Interviewer: How does a small protein grip a surface where tryptophans, alanines and a proline lie among charged side chains? That is the problem at this site on a NERD domain-containing protein from Rhodospirillales.

Target sequence: MKGFLARLATYPFRLAWRAVFGTAAERKGRRAELRVIRKLEGRGIPCLHDVYVKHKNGVWTQVDVICFLGDRIGVIEVKDYSGVTRVVPAEAVWKVSYGLFRSHGMRNPLWQNAKHIKALKGRFPGAWYENAVALMGRARGSAENVWNGVPDWMPAPEKRAAREAWDAIVEHDRSMDKGWAGKEHMAWIRKRI

Starting minibinder, 63 residues: MGLFDQNFDKKKLREHAKKAYEVYKKHKDFDVVKEFFKNSGYSKKERDVLAIYFLFIYENSDD

Predicted complex (target, then binder):
Amino acid sequence: MKGFLARLATYPFRLAWRAVFGTAAERKGRRAELRVIRKLEGRGIPCLHDVYVKHKNGVWTQVDVICFLGDRIGVIEVKDYSGVTRVVPAEAVWKVSYGLFRSHGMRNPLWQNAKHIKALKGRFPGAWYENAVALMGRARGSAENVWNGVPDWMPAPEKRAAREAWDAIVEHDRSMDKGWAGKEHMAWIRKRI
Amino acid sequence: MGLFDQNFDKKKLREHAKKAYEVYKKHKDFDVVKEFFKNSGYSKKERDVLAIYFLFIYENSDD
């Protein structure tokens, strides 16, 4: 109760509105991420959603989905555009097309997710981190680490390094002040899309 | 599937990705690495494989 009221002090109705209602695009993106999580958790793979982590240089980043595969940590960037995404690992921007005459660019999600992994390894070393992009819409082309939908991951036998990293990430997320610092970071990310 | 179905010399590409990581360390810019691959005469499909190998190296480094 107290934490909810404190969050209202900085962005009172906007934060409550986003937690319940959000913009249509934000709700769609959130639903896609939750669908990924639901599938993975149904396989016995624990997940975290919207984890904030700071790079060694002090810059914050937000990770969509982090999960514990037993032998490694999965890190997933989720994209749910209704258009057709052209998969090009070597290009900075991927094209998303809506018919013949409408398109926009999307920052290469493999590159963005690699930066998320770099931040995670810097804070929580020792484990193997696996990069995955989950394209929940249509895609043209293919690449390693890019999935049409939820990755086909299953739990594997635990490795000590992965368990230790996972437990530390869980504790970090649990103790993380999702108030001012998290809100400010999210606002910066959204402005830079 | 498509990208990794091709008969590339994967060992040569992995070695070149290591060189690309040295370029990255100097410039701290993924676009410079992209241009490094492009200037090395690799095909578009080879550059996609190189990008995947480079990202793996980048993810596991401690620069």
């Amino acid at each position: 109760m107290k934490g909810f009221l404190a969050r209202l002090a900085t962005y009172p109705f906007r934060l409550a509105w986003r937690a319940v209602f959000g913009t249509a695009a934000e709700r769609k993106g959130r639903r896609a991420e939750l669908r990924v999580i639901r599938k993975l958790e149904g396989r016995g793979i624990p997940c975290l959603h919207d984890v904030y982590v700071k790079h060694k240089n002090g810059v914050w980043t937000q990770v969509d989905v982090i999960c514990f595969l037993g032998d490694r940590i999965g890190v997933i960037e989720v994209k749910d555009y209704s258009g057709v995404t052209r998969v090009v690992p070597a290009e900075a921007v991927w094209k998303v097309s809506y018919g013949l005459f409408r398109s926009h660019g999307m920052r290469n999600p493999l590159w963005q997710n690699a930066k998320h992994i770099k931040a995670l390894k810097g804070r929580f070393p020792g484990a193997w981190y696996e990069n995955a992009v989950a394209l929940m819409g249509r895609a043209r082309g293919s690449a390693e680490n890019v999935w049409n939908g939820v990755p086909d991951w299953m739990p594997a036998p635990e490795k000590r390094a992965a368990r230790e990293a996972w437990d530390a990430i869980v504790e970090h997320d649990r103790s993380m002040d999702k108030g001012w610092a998290g809100k400010e970071h999210m606002a910066w990310i959204r402005k830079r899309i | 599937m498509g990208l990794f179905d091709q008969n590339f010399d994967k060992k040569k590409l992995r070695e070149h990705a290591k060189k690309a990581y040295e370029v990255y360390k100097k410039h701290k810019d993924f676009d410079v690495v992209k241009e490094f691959f492009k200037n090395s005469g690799y095909s578009k499909k080879e550059r996609d494989v190189l990008a995947i190998y480079f990202l793996f190296i980048y993810e596991n480094s401690d620069d």

Designer: It has to cover nonpolar surface without stranding charges away from water. All structures and binding effects here are computed, and none has been tested experimentally.

Interviewer: Should I expect the binder mutations Arg47Lys/Ile52Arg to leave binding intact, or change it?

Designer: Change it for the worse, the prediction says, so the starting design stays. In the binder's third helix, residue 52 trades packing on target Pro89 for a salt bridge with target Glu144, while residue 47 stays peripheral. Binder Asp48 and Ser61 each lose a hydrogen bond, which may outweigh the new charge pair.

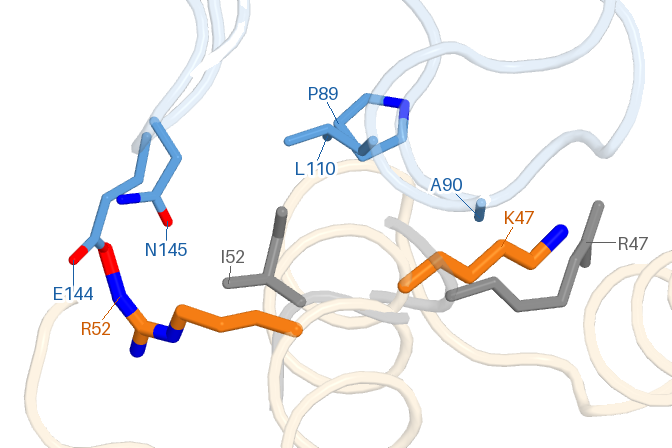
Arg47Lys/Ile52Arg, with old side chains gray, new ones orange, and target residues including Pro89 and Glu144 blue. Throughout, dashed lines are the polar contacts of just the one model drawn; the text follows the consensus of the predictions, so the two can differ.

Interviewer: What is the impact of Asp31Glu/Leu55Gln on binding strength?

Designer: Predicted strength falls sharply, and no reliable bound arrangement emerges. Binder Asp31 only grazes the target, whereas Leu55 rests against target Leu110 and Trp111. A polar amide on that greasy patch is the likelier cause.

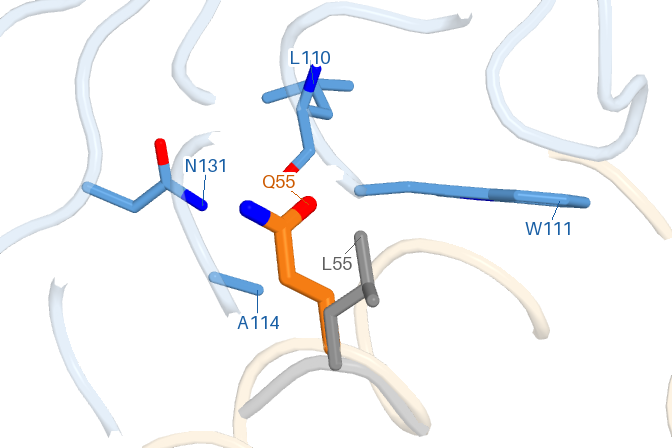
Leu55Gln overlaid on the earlier pose, near target Leu110 and Trp111.

Interviewer: Does Glu59Trp/Ser61Gln make a better or a worse binder?

Designer: A far worse one in the model, which cannot place it with confidence. Binder Glu59 lies against target Ala114 and Ile117 and hydrogen-bonds to target Asn131, while binder Ser61 bonds to target Lys118. Either larger replacement could disrupt that fit.

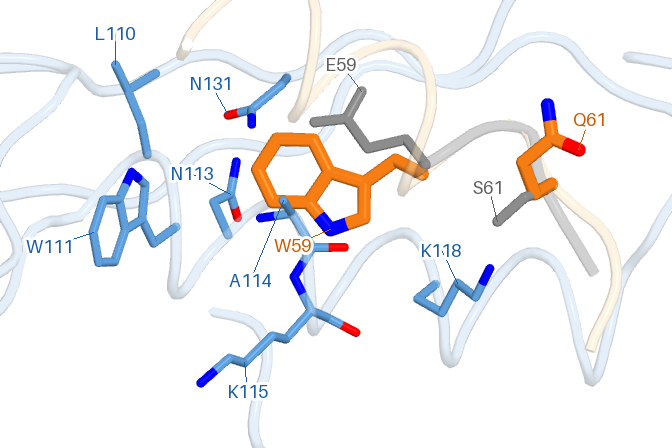
Glu59Trp/Ser61Gln overlaid on the earlier pose, near target Ala114, Lys118 and Asn131.

Interviewer: Will the target be bound less tightly after Phe4Tyr/Tyr21Met?

Designer: No, about equally tightly by prediction, and neither mutation is kept. Binder loop residue 4 gains contact with target Glu144, while residue 21, in the first helix, loses its faint touch on target Lys118.

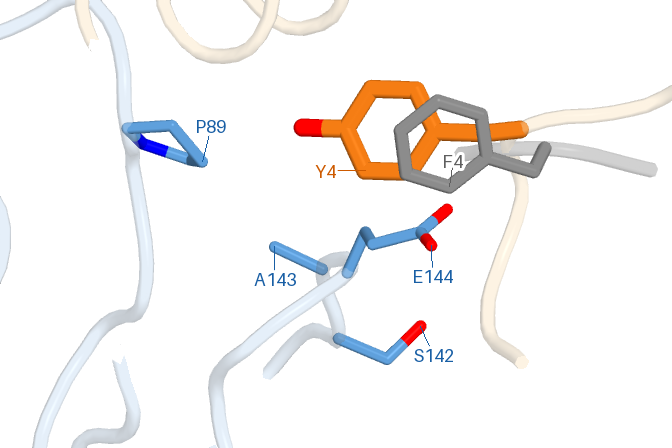
Phe4Tyr beside target Ala143 and Glu144.

Interviewer: Is Phe4Asp/Lys44Trp a downgrade from the best design so far?

Designer: Yes, a large predicted downgrade, with no dependable placement. Binder Phe4 has no steady contact, and Lys44 sits near the like charge of target Arg86, so replacing it might seem helpful. The contacts don't explain this result.

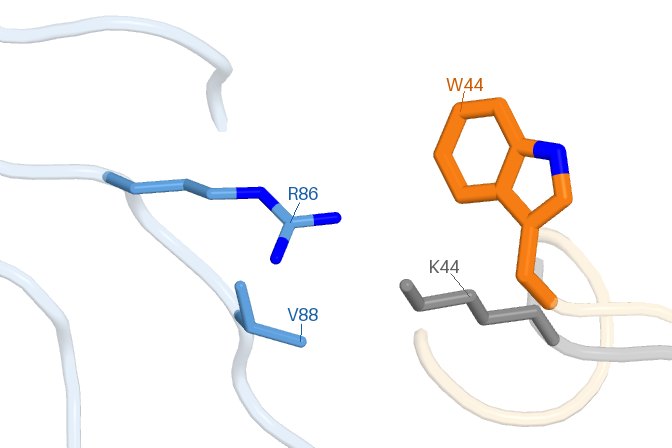
Lys44Trp overlaid on the earlier pose, near target Arg86 and Val88.

Interviewer: Could Lys34Phe/Phe56Asp weaken the interaction?

Designer: Unlikely; it is predicted to strengthen it, and this becomes the best design so far. In the binder's second helix, Lys34 hardly reaches the target, but Phe34 covers target Ala90, Glu91, Ala92 and Trp111. Binder Val33, Phe37 and Phe54 also close around that tryptophan. Meanwhile, binder residue 56 lets go of target Trp128, and binder Ile52 leaves target Pro89. The larger nonpolar cluster plausibly outweighs those losses, though neither mutation is seen alone.

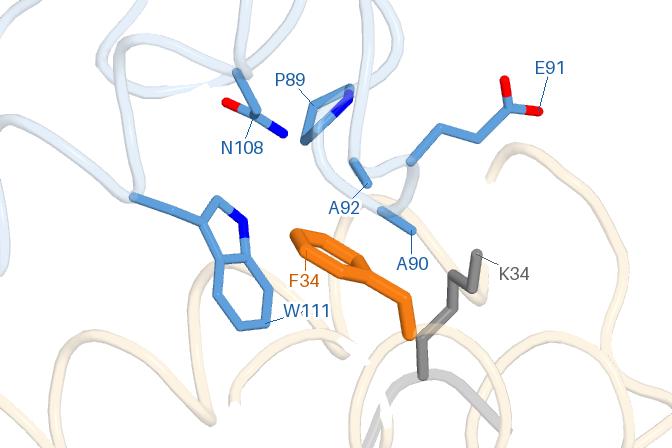
Lys34Phe beside target Ala90, Glu91, Ala92 and Trp111.

Interviewer: On that background, should I expect Ile52Val/Tyr58Val to change binding?

Designer: Yes, much for the worse in the prediction. Binder Tyr58 lies along target Ala114 and Lys118 and bonds to that lysine through its backbone; valine keeps only the alanine contact. Binder Ser61 also loses its backbone bond to the lysine, and the shortened residue 52 scarcely reaches target Glu144. Valine's short reach and modest helix preference may both matter.

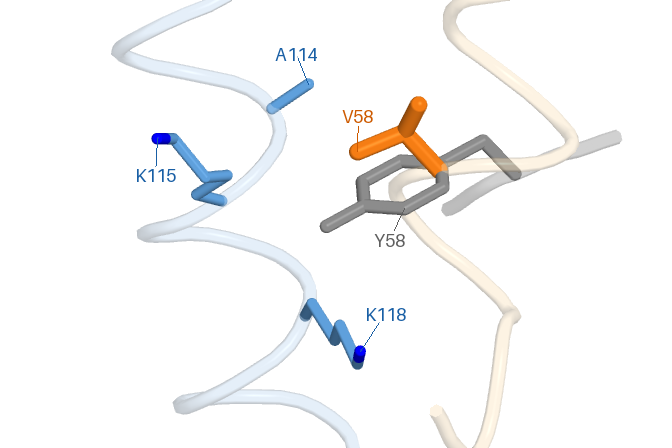
Tyr58Val beside target Ala114, Lys115 and Lys118.

Interviewer: What does Asp48Phe/Asp62Gln do to binding strength?

Designer: Computed strength drops steeply, leaving the binder's placement uncertain. Binder Asp48 sits against target Pro89, while Asp62, in the binder's tail, makes only glancing contact. An aromatic ring may be too large beside the proline.

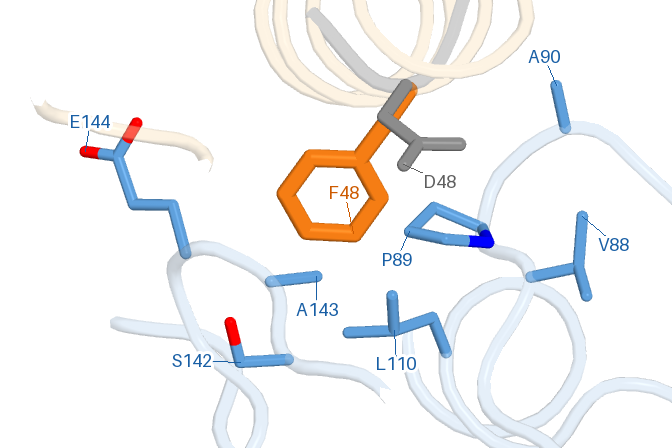
Asp48Phe overlaid on the earlier pose, near target Pro89 and Ala90.

Interviewer: Would Asp48Leu/Phe54Leu give a better or a worse binder?

Designer: A much worse one is predicted, again without a trustworthy complex. Both hydrophobic replacements for binder Asp48 accompany large losses, suggesting that the target's Pro89 loop prefers a small polar neighbor. However, removing binder Phe54's ring from target Trp111 could also contribute.

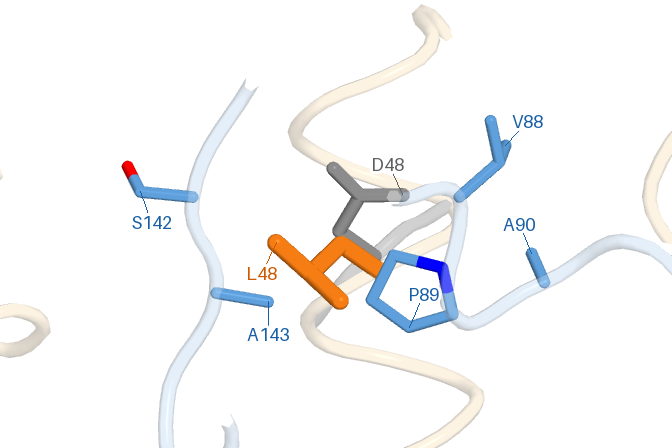
Asp48Leu overlaid on the earlier pose, near target Val88, Pro89 and Ala90.

Interviewer: Will the target be held less tightly after Phe30Tyr/Asp63Asn?

Designer: Yes, less tightly, as modeled. Binder residue 30 still rests on target Trp111 and Lys115 and adds a hydrogen bond to the tryptophan's backbone. But binder residue 63 loses its salt bridge with target Lys118. The new bond may not repay the cost of stripping water from a hydroxyl.

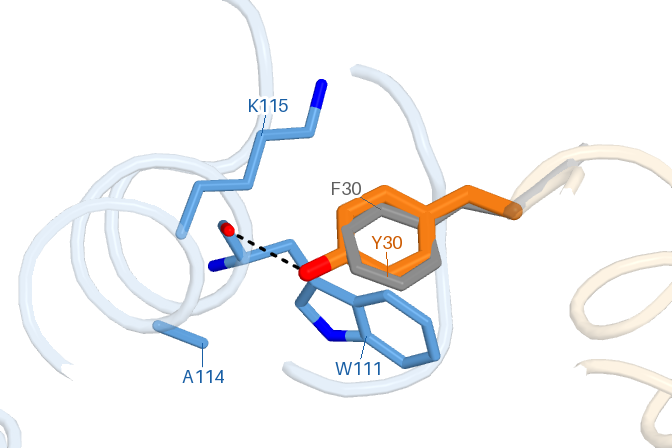
Phe30Tyr beside target Trp111, Ala114 and Lys115.

Interviewer: Should Arg47Lys/Ala51Asp be considered a downgrade?

Designer: Yes, a severe one by prediction. Binder residue 47 again just brushes the target. Binder Ala51 nestles against target Pro89 and Ala90, and aspartate keeps those contacts while hydrogen-bonding to target Trp111. Squeezing a larger, charged side chain in there probably costs more than the bond returns.

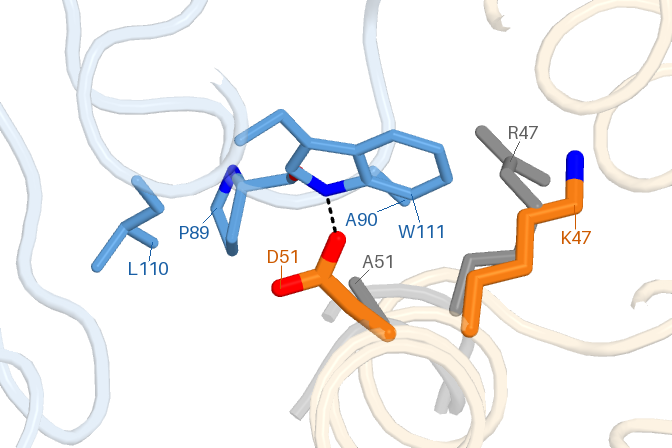
Arg47Lys/Ala51Asp beside target Pro89, Ala90 and Trp111.

Interviewer: Could Tyr58Gln/Glu59Trp weaken the interaction?

Designer: Yes, it is expected to weaken it greatly, and the model settles on no clear pose. The binder loses its ring against target Ala114 and Lys118 and gains bulk near target Ile117. Earlier designs cast suspicion on both changes, but none separates out their effects.

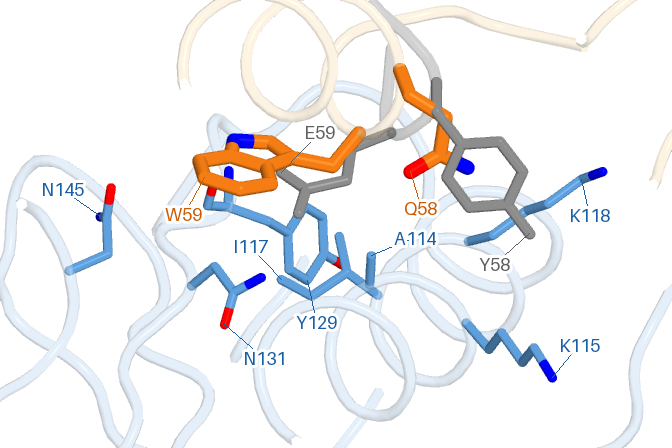
Tyr58Gln/Glu59Trp beside target Ala114, Ile117 and Lys118.

Interviewer: Should Asp62Ser/Asp63Glu leave binding intact, or change it?

Designer: Leave it about intact, the prediction says, and the mutations aren't carried forward. Both binder tail residues now only skim target Lys118. Losing Asp63's salt bridge thus seems tolerable, which points toward the hydroxyl as the problem in Phe30Tyr/Asp63Asn.

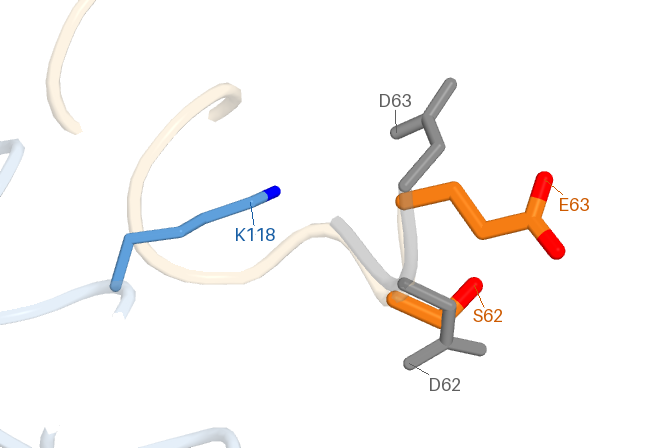
Asp62Ser/Asp63Glu beside target Lys118.

Interviewer: How does Phe30Ser/Ala51Tyr affect binding strength?

Designer: Predicted strength decreases drastically, with no convincing complex. Serine removes binder Phe30's cover over target Trp111 and Lys115, while tyrosine probably overfills binder Ala51's niche by target Pro89 and Ala90. Either could be responsible.

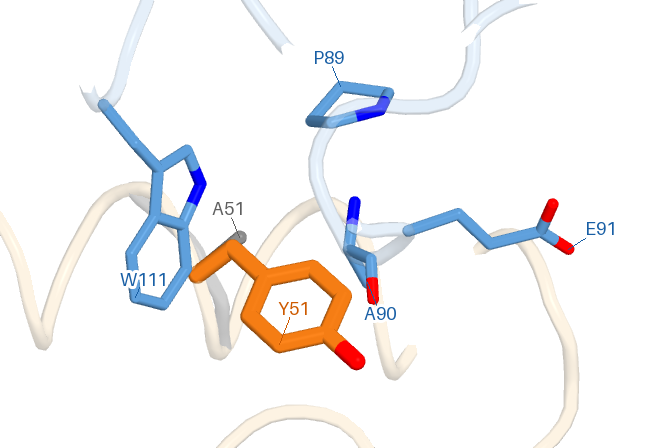
Ala51Tyr overlaid on the earlier pose, near target Pro89, Ala90 and Trp111.

Interviewer: Does Ile52Gln/Glu59Lys make the binder better or worse?

Designer: Neither; predicted binding stays comparable, so the best design so far stands. Binder residue 52 still leans on target Glu144. Binder Lys59 keeps contact with target Ile117, reaches target Trp128, and hydrogen-bonds to the backbone of target Tyr129 instead of to Asn131. A negative charge appears unnecessary there.

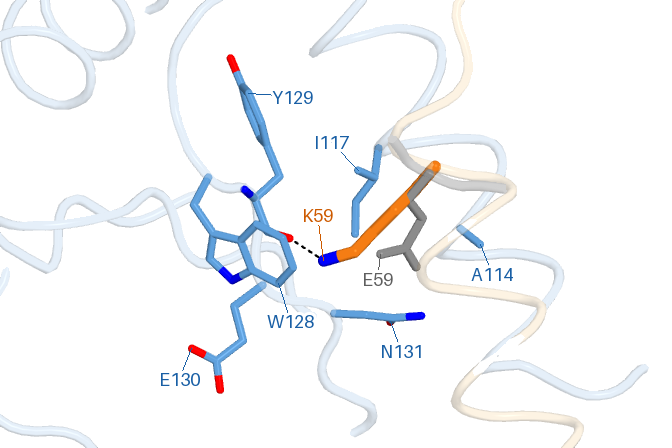
Glu59Lys beside target Ile117, Trp128 and Tyr129.

Interviewer: Will the target be bound less tightly after Ala20Gly/Glu59Gly?

Designer: No, more tightly by prediction, and both mutations are kept. Binder residue 20 makes no lasting target contact either way. Binder Gly59 gives up the bond to target Asn131 and only grazes Ala114 and Ile117. Binder Tyr21 now hydrogen-bonds to target Lys118, binder Ile52 returns to target Pro89, and binder Leu55 reaches target Ala114, though binder Val33 and Phe34 lose some packing. Removing the glutamate may let the helix settle more snugly, but neither mutation is isolated.

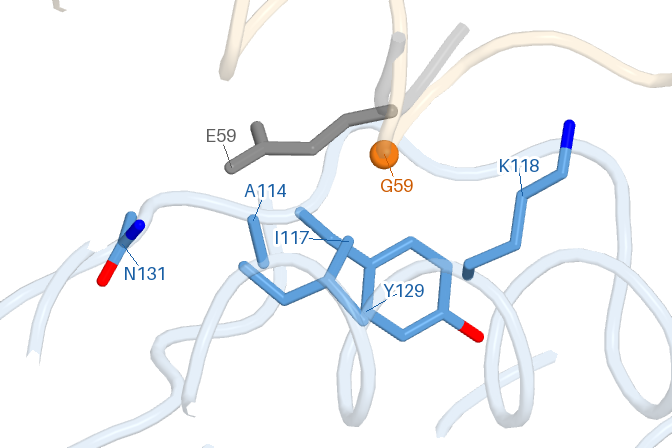
Glu59Gly beside target Ala114, Ile117 and Asn131.

Interviewer: Which design is best overall?

Designer: The one carrying Ala20Gly/Lys34Phe/Phe56Asp/Glu59Gly. It is predicted to bind far better than the start, with a confidently modeled interface.

Final sequence: MGLFDQNFDKKKLREHAKKGYEVYKKHKDFDVVFEFFKNSGYSKKERDVLAIYFLDIYGNSDD

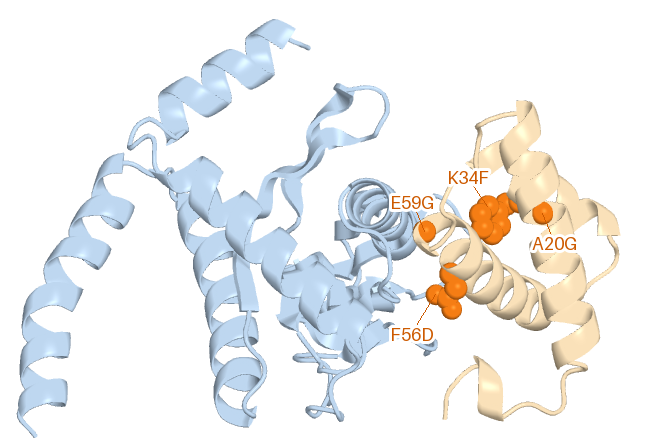
The final complex, with the target pale blue, the binder pale orange, and side chains that differ from the start as orange spheres.

Interviewer: What does this target want from a binder?

Designer: The predictions favor nonpolar cover around target Trp111, supplied by binder Phe30, Phe34 and Leu55. Against target Pro89 and Ala90, they favor a tiny side chain at binder position 51 and a short polar one at 48. Binder Tyr58 lays its ring along target Ala114, Lys115 and Lys118, with binder Tyr21 and Ser61 hydrogen-bonding to that last lysine. Binder position 59 accepts either charge, and the best design has glycine there. With the caution that mutations come in pairs, the predictions disfavor polar groups at binder positions 30 and 55, hydrophobic bulk at 48, size or charge at 51, losing the ring at 58, and tryptophan at 59.